# A minibinder against a Chloroflexota YlxR family protein

Target sequence (YlxR family protein from a Chloroflexota bacterium, possibly a single domain): MSVAPTVATGPERTCVGCRTVRPKRELIRIVLPAEGPAALDPTGKRNGRGAYLCRRTGTTCLAQARRRRVLVRALRTTSDRIDWDSLAAELDTVPPEVLTSQR

Starting binder, 70 residues: QSLSELLEERYPNKYMEFTIEIQDLQDRGKKEELVRYYERFVSENPEVVERYGESMERHFELMYERFYYQ

Co-folded model of the target and the binder:
Amino acid sequence: MSVAPTVATGPERTCVGCRTVRPKRELIRIVLPAEGPAALDPTGKRNGRGAYLCRRTGTTCLAQARRRRVLVRALRTTSDRIDWDSLAAELDTVPPEVLTSQR
Amino acid sequence: QSLSELLEERYPNKYMEFTIEIQDLQDRGKKEELVRYYERFVSENPEVVERYGESMERHFELMYERFYYQ
Repeated sequence: MSVAPTVATGPERTCVGCRTVRPKRELIRIVLPAEGPAALDPTGKRNGRGAYLCRRTGTTCLAQARRRRVLVRALRTTSDRIDWDSLAAELDTVPPEVLTSQR
Repeated sequence: QSLSELLEERYPNKYMEFTIEIQDLQDRGKKEELVRYYERFVSENPEVVERYGESMERHFELMYERFYYQ
């Protein structure tokens, strides 16, 4: 009998800061909308290019993504579209995981 | 110099770029673009494919299947 590969039933994404693969419920999406600065996208449904950061360590992972210029590359943009202090402050307020009342 | 820094500067950065792009294409519903991007990336990055090809194929298949399963 072979062991079937463990496949997560929910989607996974890679945090652009720490490069860890996690279930989407443990990550928060940053979206670059058509106009205006990059913003949190907690539901993941906003239009635009996106990238993910860990919810639990969001400000640390944001700093890593900034330092390595990964976030600007992922969003295909420049630093003037990203208010780093505002994103960090918002990330401090997000819960560490999306509520699990999923059916 | 950390091992982590060395690994990040060789092939992992390009593999990371791949994973981010296919995730974003899937998030934005770009099914045909996902296939074209995968084919182009594989064609243009033989060294990354040699090292990460099985993982790349698995990630692509998972992202592509998500178009049919939500």

The target site is rich in arginine. It includes R13, T14, R19, R29 and Y52 in strands, P11, V16, R49 and R76 in loops, and V70 and R73 in helical structure. The binder meets it mainly through helix 1, with M63 and R66 contributing from helix 3.

All structures and binding effects here are predicted by computation, not measured in a laboratory. Each mutant is made from, and compared with, the best design so far, called the parent.

## Helix 1 and position 63 on helix 3

Binding under M16->R is predicted to be impaired. In the parent, M16 lies against the target's T14, V16 and R19, while the mutant cannot be placed reliably. A positive charge probably sits poorly between a nonpolar patch and another arginine. The parent stays.

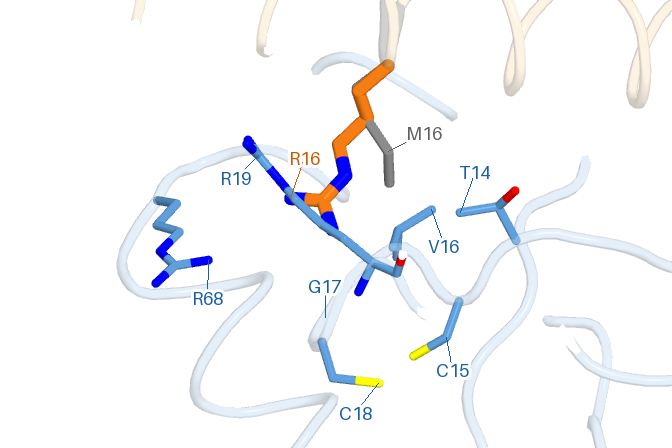
M16->R overlaid on the parent's pose near the target's T14, V16 and R19, with the old side chain gray, the new one orange and target residues blue. In every panel, a dashed line is a polar contact in that particular model; a bond that most other predictions lack is treated as absent in the text.

With I20->V, predicted affinity stays about where it was. Isoleucine touches the target's V16 and A74, and valine, one carbon smaller, reaches only A74. The contact with V16 seems to add little here. The swap is not kept.

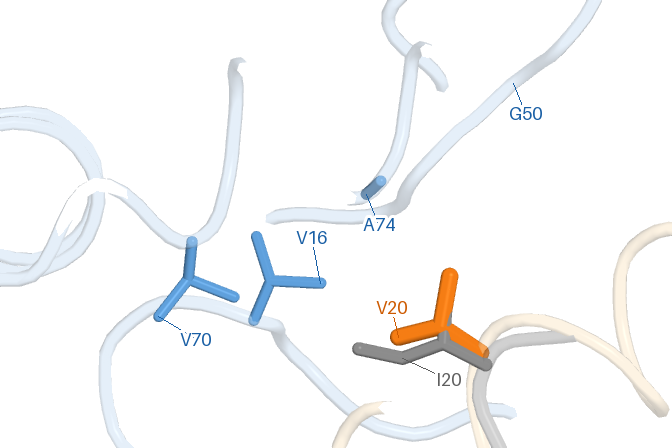
I20->V beside the target's V16, V70 and A74.

With D27->E and M63->L together, affinity will probably decrease. D27 forms salt bridges with the target's R13 and R29 and hydrogen-bonds to its Y52, against which it also rests. M63 leans on the target's R13. The mutant has no dependable placement. Glutamate keeps the charge but may be too long for this network, although the leucine could also be responsible. Both swaps are dropped.

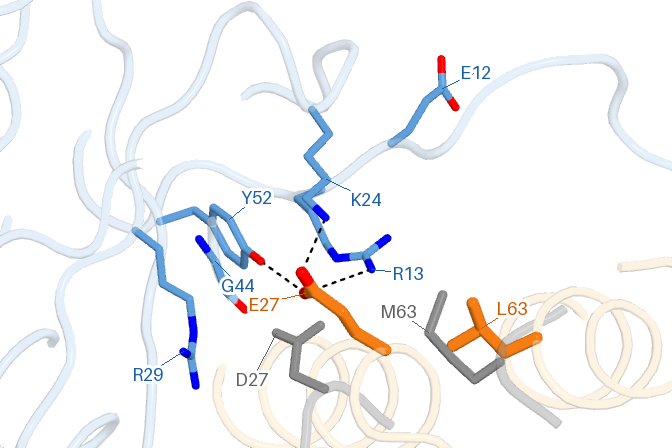
D27->E and M63->L with the target's R13, K24, R29 and Y52.

Modelled binding is impaired under Q23->W and M63->K. Q23 lies along the target's R13 and hydrogen-bonds to the backbone and side chain of its T14. The mutant's position is uncertain. Tryptophan may be too bulky for that polar spot, and lysine would bring positive charge close to the same R13. Neither is kept.

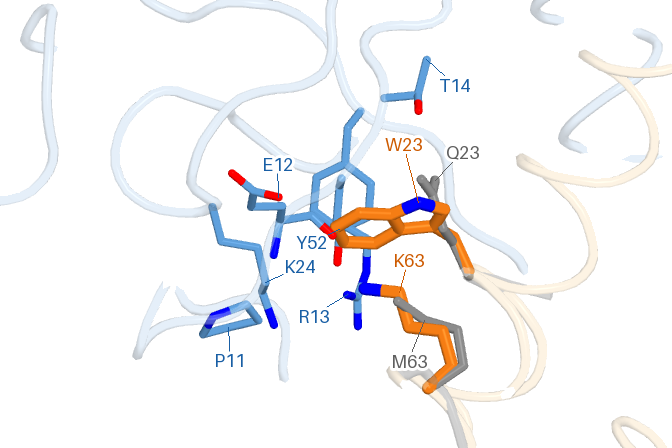
Q23->W and M63->K overlaid on the parent's pose near the target's R13 and T14.

With I20->P and E21->P, computed affinity falls. The swaps remove I20's nonpolar contacts and the carboxylate that pairs with the target's R49 and R76, and no reliable complex emerges. Proline has no backbone NH to donate, so consecutive prolines probably disrupt helix 1. The starting design remains the parent.

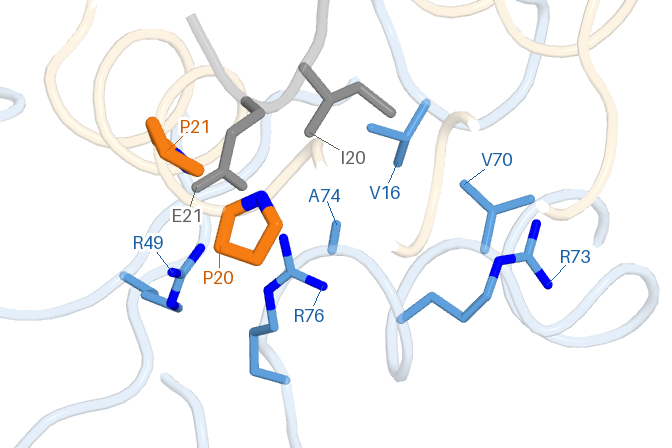
I20->P and E21->P overlaid on the parent's pose near the target's V16, R49, A74 and R76.

## The surface around the target's T14 and R73

Given P12->Q and I20->Y, affinity will probably increase by a large margin. P12 has no lasting target contact, and Q12 only grazes the target's R19. Where I20 touches the target's V16 and A74, Y20 spreads over T14, V16 and V70. The binder's E17 gains a salt bridge to the target's R73, while M16 leaves the target's T14 and V16, and Q23 loses its hydrogen bond to the T14 side chain.

The ring plausibly covers this patch better, and removing proline may steady the helix, but the two effects cannot be separated. This mutant becomes the parent.

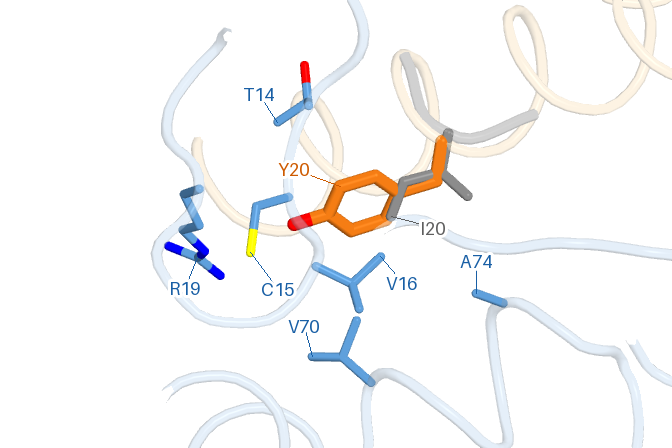
I20->Y among the target's T14, V16, V70 and A74.

Binding under Y20->L and E21->Q is predicted to be severely impaired. The mutant gives up the ring over the target's T14, V16 and V70 along with the charge facing its R49 and R76, and it cannot be positioned with confidence. Leucine may cover too little surface, though the loss of charge could contribute. The parent stays.

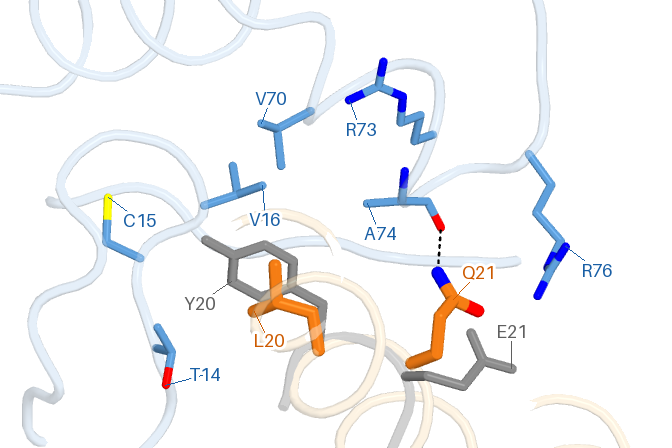
Y20->L and E21->Q with the target's T14, V16, V70 and R76.

With T19->I, predicted affinity rises. T19 has no persistent partner, whereas I19 brushes the target's T14, and the neighboring Y20 gains a hydrogen bond to the backbone of the target's C15. The direct contact is light, so some of the benefit may come from isoleucine suiting a helix better than threonine. I19 is carried forward.

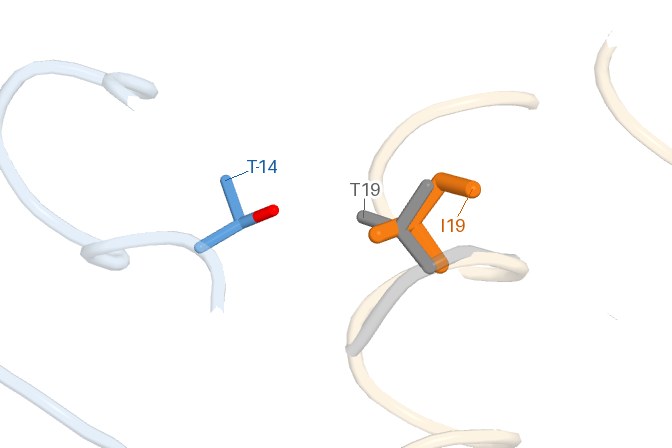
T19->I next to the target's T14.

With E17->D and Q23->E, affinity will probably increase. In this parent E17 only skims the target's R73, but D17 forms a salt bridge with it. E23 keeps glutamine's contact with the target's R13 and hydrogen bond to the T14 backbone, and now also rests against T14 and bonds to its side chain. The binder's D27 gains a salt bridge to the target's K24, while Y20 loses its bond to the target's C15.

Well-placed carboxylates should suit so basic a surface, though neither swap is tested alone. Both enter the parent.

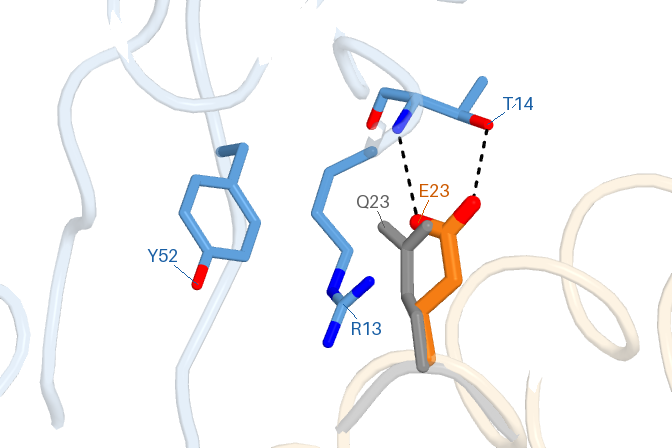
Q23->E with the target's R13, T14 and Y52.

## The target's R49 loop and R13 strand

Modelled binding is severely impaired under R28->K. R28 lies against the target's R49 despite their like charges, and lysine makes only glancing contact with that residue and G48. Elsewhere, the binder's N13 trades its hydrogen bond to the target's R19 for contact with R73, and the binder's H59 meets the target's V21, suggesting that the binder shifts. Flat guanidinium groups can stack against one another, which lysine cannot imitate, and this may explain the loss. R28 stays.

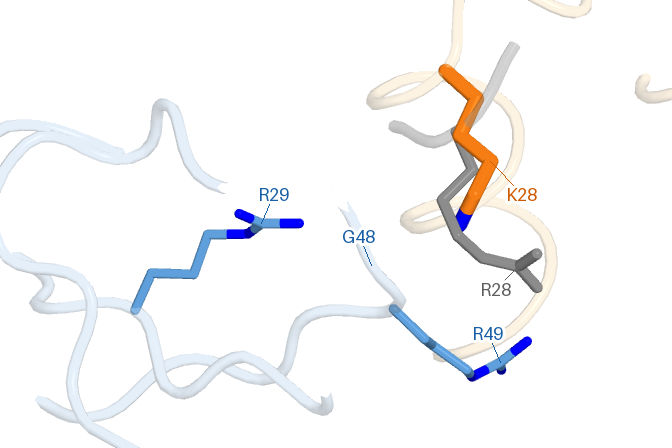
R28->K near the target's G48 and R49.

With E21->L and R66->T, computed affinity stays roughly level. L21 rests against the target's R76 in place of glutamate's salt bridges to R49 and R76, and T66 loses arginine's contact with the target's P11. The binder's D24 switches its salt bridge from the target's R49 to R76, which R28 now also approaches. Nonpolar contact and this new pairing may offset the losses. The parent is unchanged.

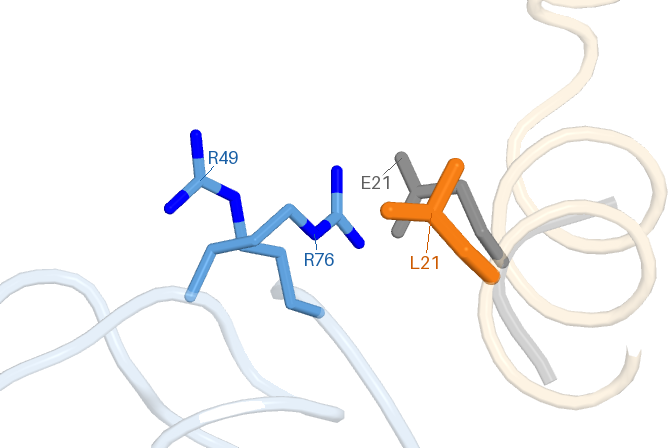
E21->L beside the target's R49 and R76.

Given N13->M and E23->W, affinity will probably drop sharply. Methionine cannot reproduce the hydrogen bond from the binder's N13 to the target's R19, nor tryptophan the way E23 bonds to the target's T14. The mutant's placement is unreliable. Both mutants carrying W23 fare poorly, which hints that the ring does not fit, but each has a second swap. This pair is discarded.

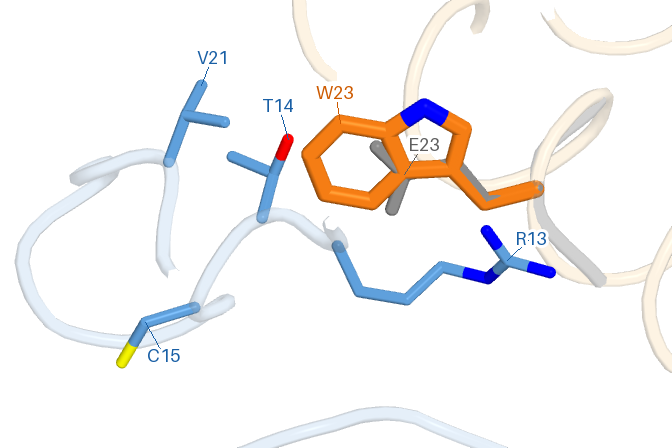
E23->W overlaid on the parent's pose near the target's R13, T14, C15 and V21.

## The rim and the nonpolar patch

Binding under Q12->W is predicted to be impaired. Tryptophan lies against the target's R19, which glutamine only grazes, and the binder's E21 adds close contact with the target's R76. These added contacts do not explain the decline. Q12 stays.

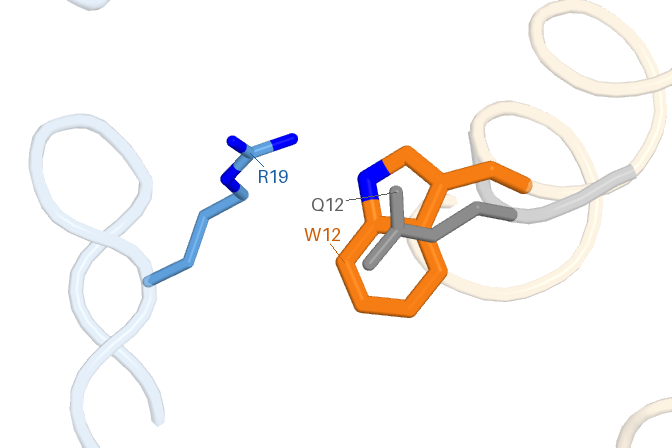
Q12->W next to the target's R19.

With Q12->E, predicted affinity is about the same. The glutamate turns a faint contact with the target's R19 into a salt bridge. At the edge of an interface, such a pairing may do little more than replace interactions with water. The swap is not kept.

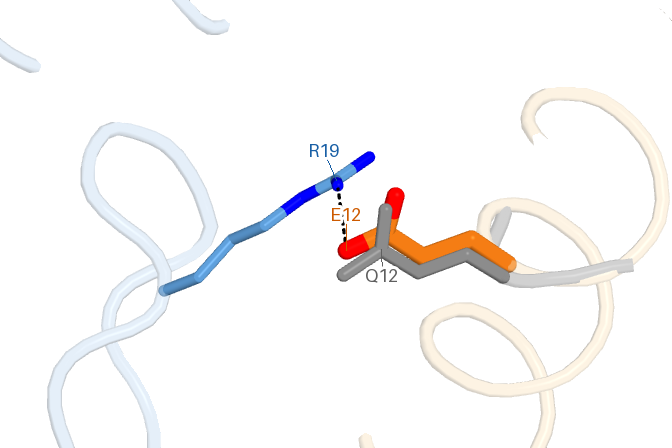
Q12->E next to the target's R19.

With Y20->V and Q26->D, affinity will probably decrease. Valine touches only the target's A74, abandoning tyrosine's contacts with T14, V16 and V70. D26 replaces a hydrogen bond to the target's R13 with a salt bridge. The binder's R28 and R66 also lose their close contacts with the target's R49 and P11, respectively. Loss of the ring is the likelier cause, though it is not isolated. The parent stays.

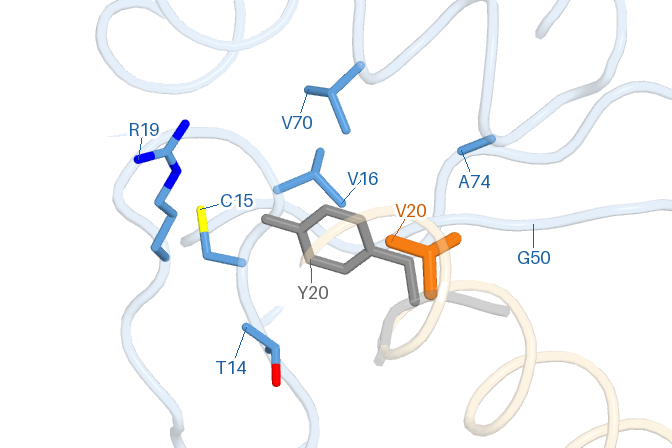
Y20->V among the target's T14, V16, V70 and A74.

Modelled binding is essentially preserved under Y69->K. Y69, in the loop at the binder's C-terminus, rests on the target's A4 and P5, while lysine finds no stable partner. This contact between chain ends appears dispensable, but the swap brings no advantage and is not kept.

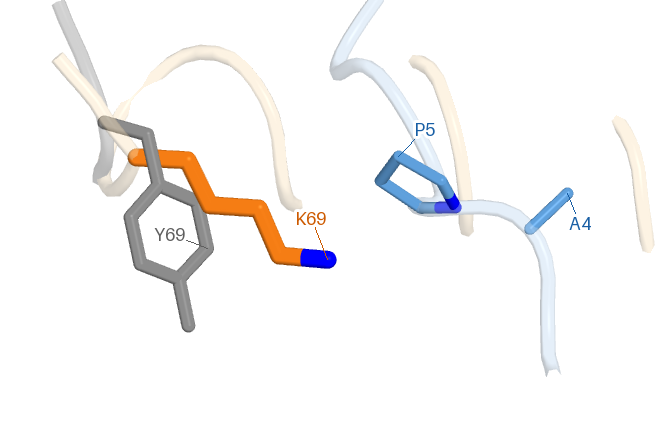
Y69->K near the target's A4 and P5.

## Helix 1 and the target's basic side chains

With E21->K, computed affinity falls. Glutamate's salt bridges to the target's R49 and R76 give way to a lysine lying against R76, and the binder's D24 loses its salt bridge to R49. Since the mutant with neutral L21 holds level, charge repulsion is a plausible cause. E21 stays.

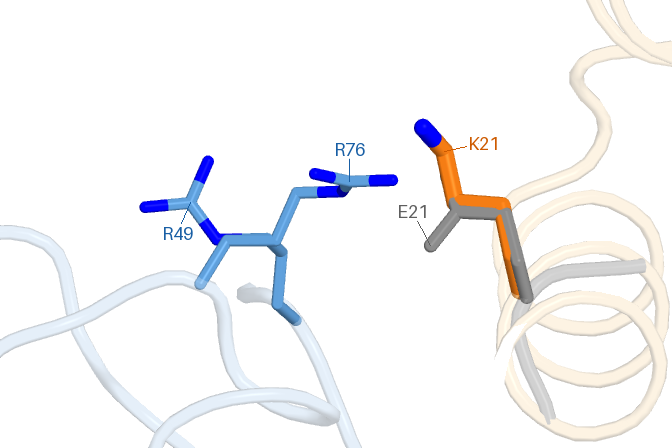
E21->K beside the target's R49 and R76.

Given M16->I and E21->K, affinity will probably decrease steeply. K21 again sits by the target's R76, and D24 again loses its pairing with the target's R49. I16 touches the target's R19 as methionine does, but the binder's N13 loses its hydrogen bond to that arginine, while Y20 gains contact and a backbone hydrogen bond with the target's C15. The predicted drop exceeds that for K21 alone, so the branched isoleucine likely adds a cost of its own. Neither swap is kept.

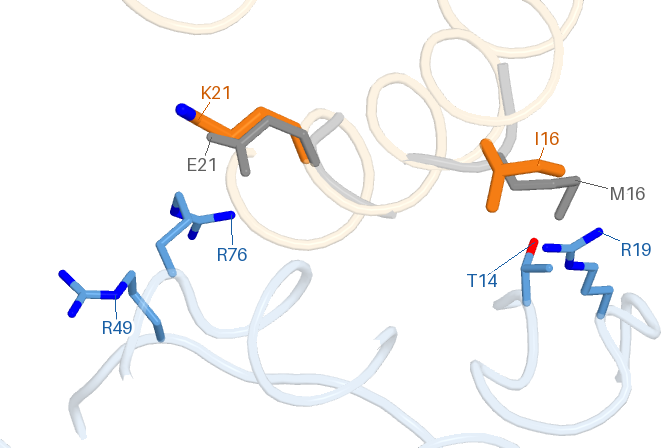
M16->I and E21->K with the target's T14, R19, R49 and R76.

Binding under D17->F and D27->F is predicted to be severely impaired. In the parent, D17 pairs with the target's R73, and D27 pairs with its R13 and K24 while hydrogen-bonding to Y52. Phenylalanine can do none of this and adds bulk, which probably explains why no reliable complex emerges. Both aspartates stay.

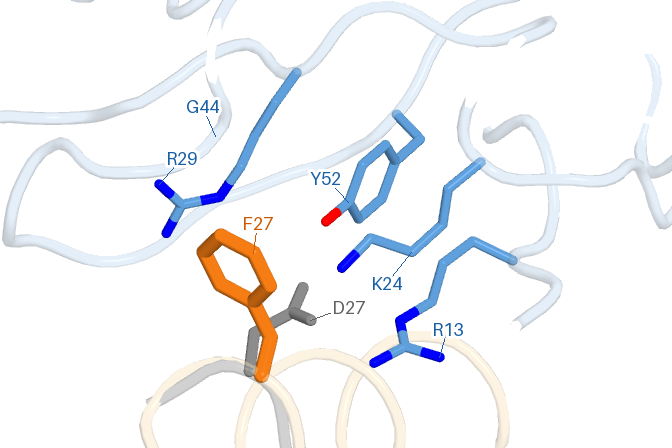
D27->F overlaid on the parent's pose near the target's R13, K24, R29 and Y52.

## The whole interface

The best design carries P12->Q, E17->D, T19->I, I20->Y and Q23->E. It is predicted to bind far better than the starting design, and its interface is modelled with confidence.

Final sequence: QSLSELLEERYQNKYMDFIYEIEDLQDRGKKEELVRYYERFVSENPEVVERYGESMERHFELMYERFYYQ

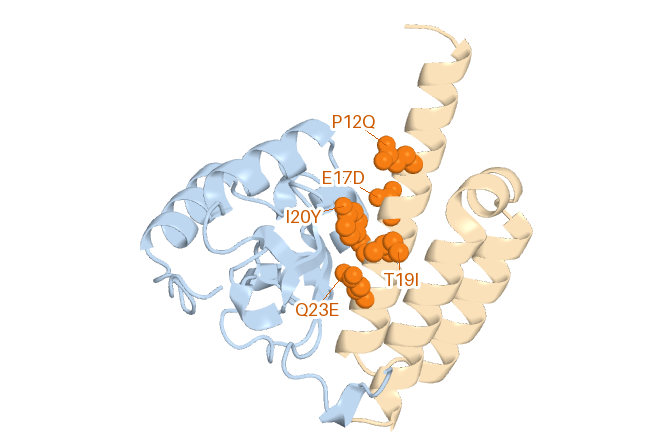
The final complex, with the target pale blue, the binder pale orange and side chains that differ from the start as orange spheres.

The predictions favor a binder whose helix 1 sets acidic side chains against the target's basic ones, around a nonpolar center. That center is a large aromatic, Y20, over the target's T14, V16 and V70, supported by I19 at T14 and an unbranched M16 at R19. Around it, D17 pairs with the target's R73, E21 with R49 and R76, D24 with R49, and D27 with R13, K24 and Y52, while E23 hydrogen-bonds to T14. Much of this evidence comes from paired swaps, so individual shares are uncertain.

The predictions also favor arginine over lysine at binder position 28, against the target's R49, and both mutants that lose the bond from the binder's N13 to the target's R19 in a modelled pose fare poorly. Binder positions 66 and 69 look more forgiving, position 12 accepts glutamine or glutamate, and position 21 may accept leucine. The changes to avoid are positive charge at binder position 16 or 21 and tryptophan at 12, along with, less certainly, bulky rings at 17, 23 or 27, a smaller side chain replacing Y20, and prolines in the middle of helix 1.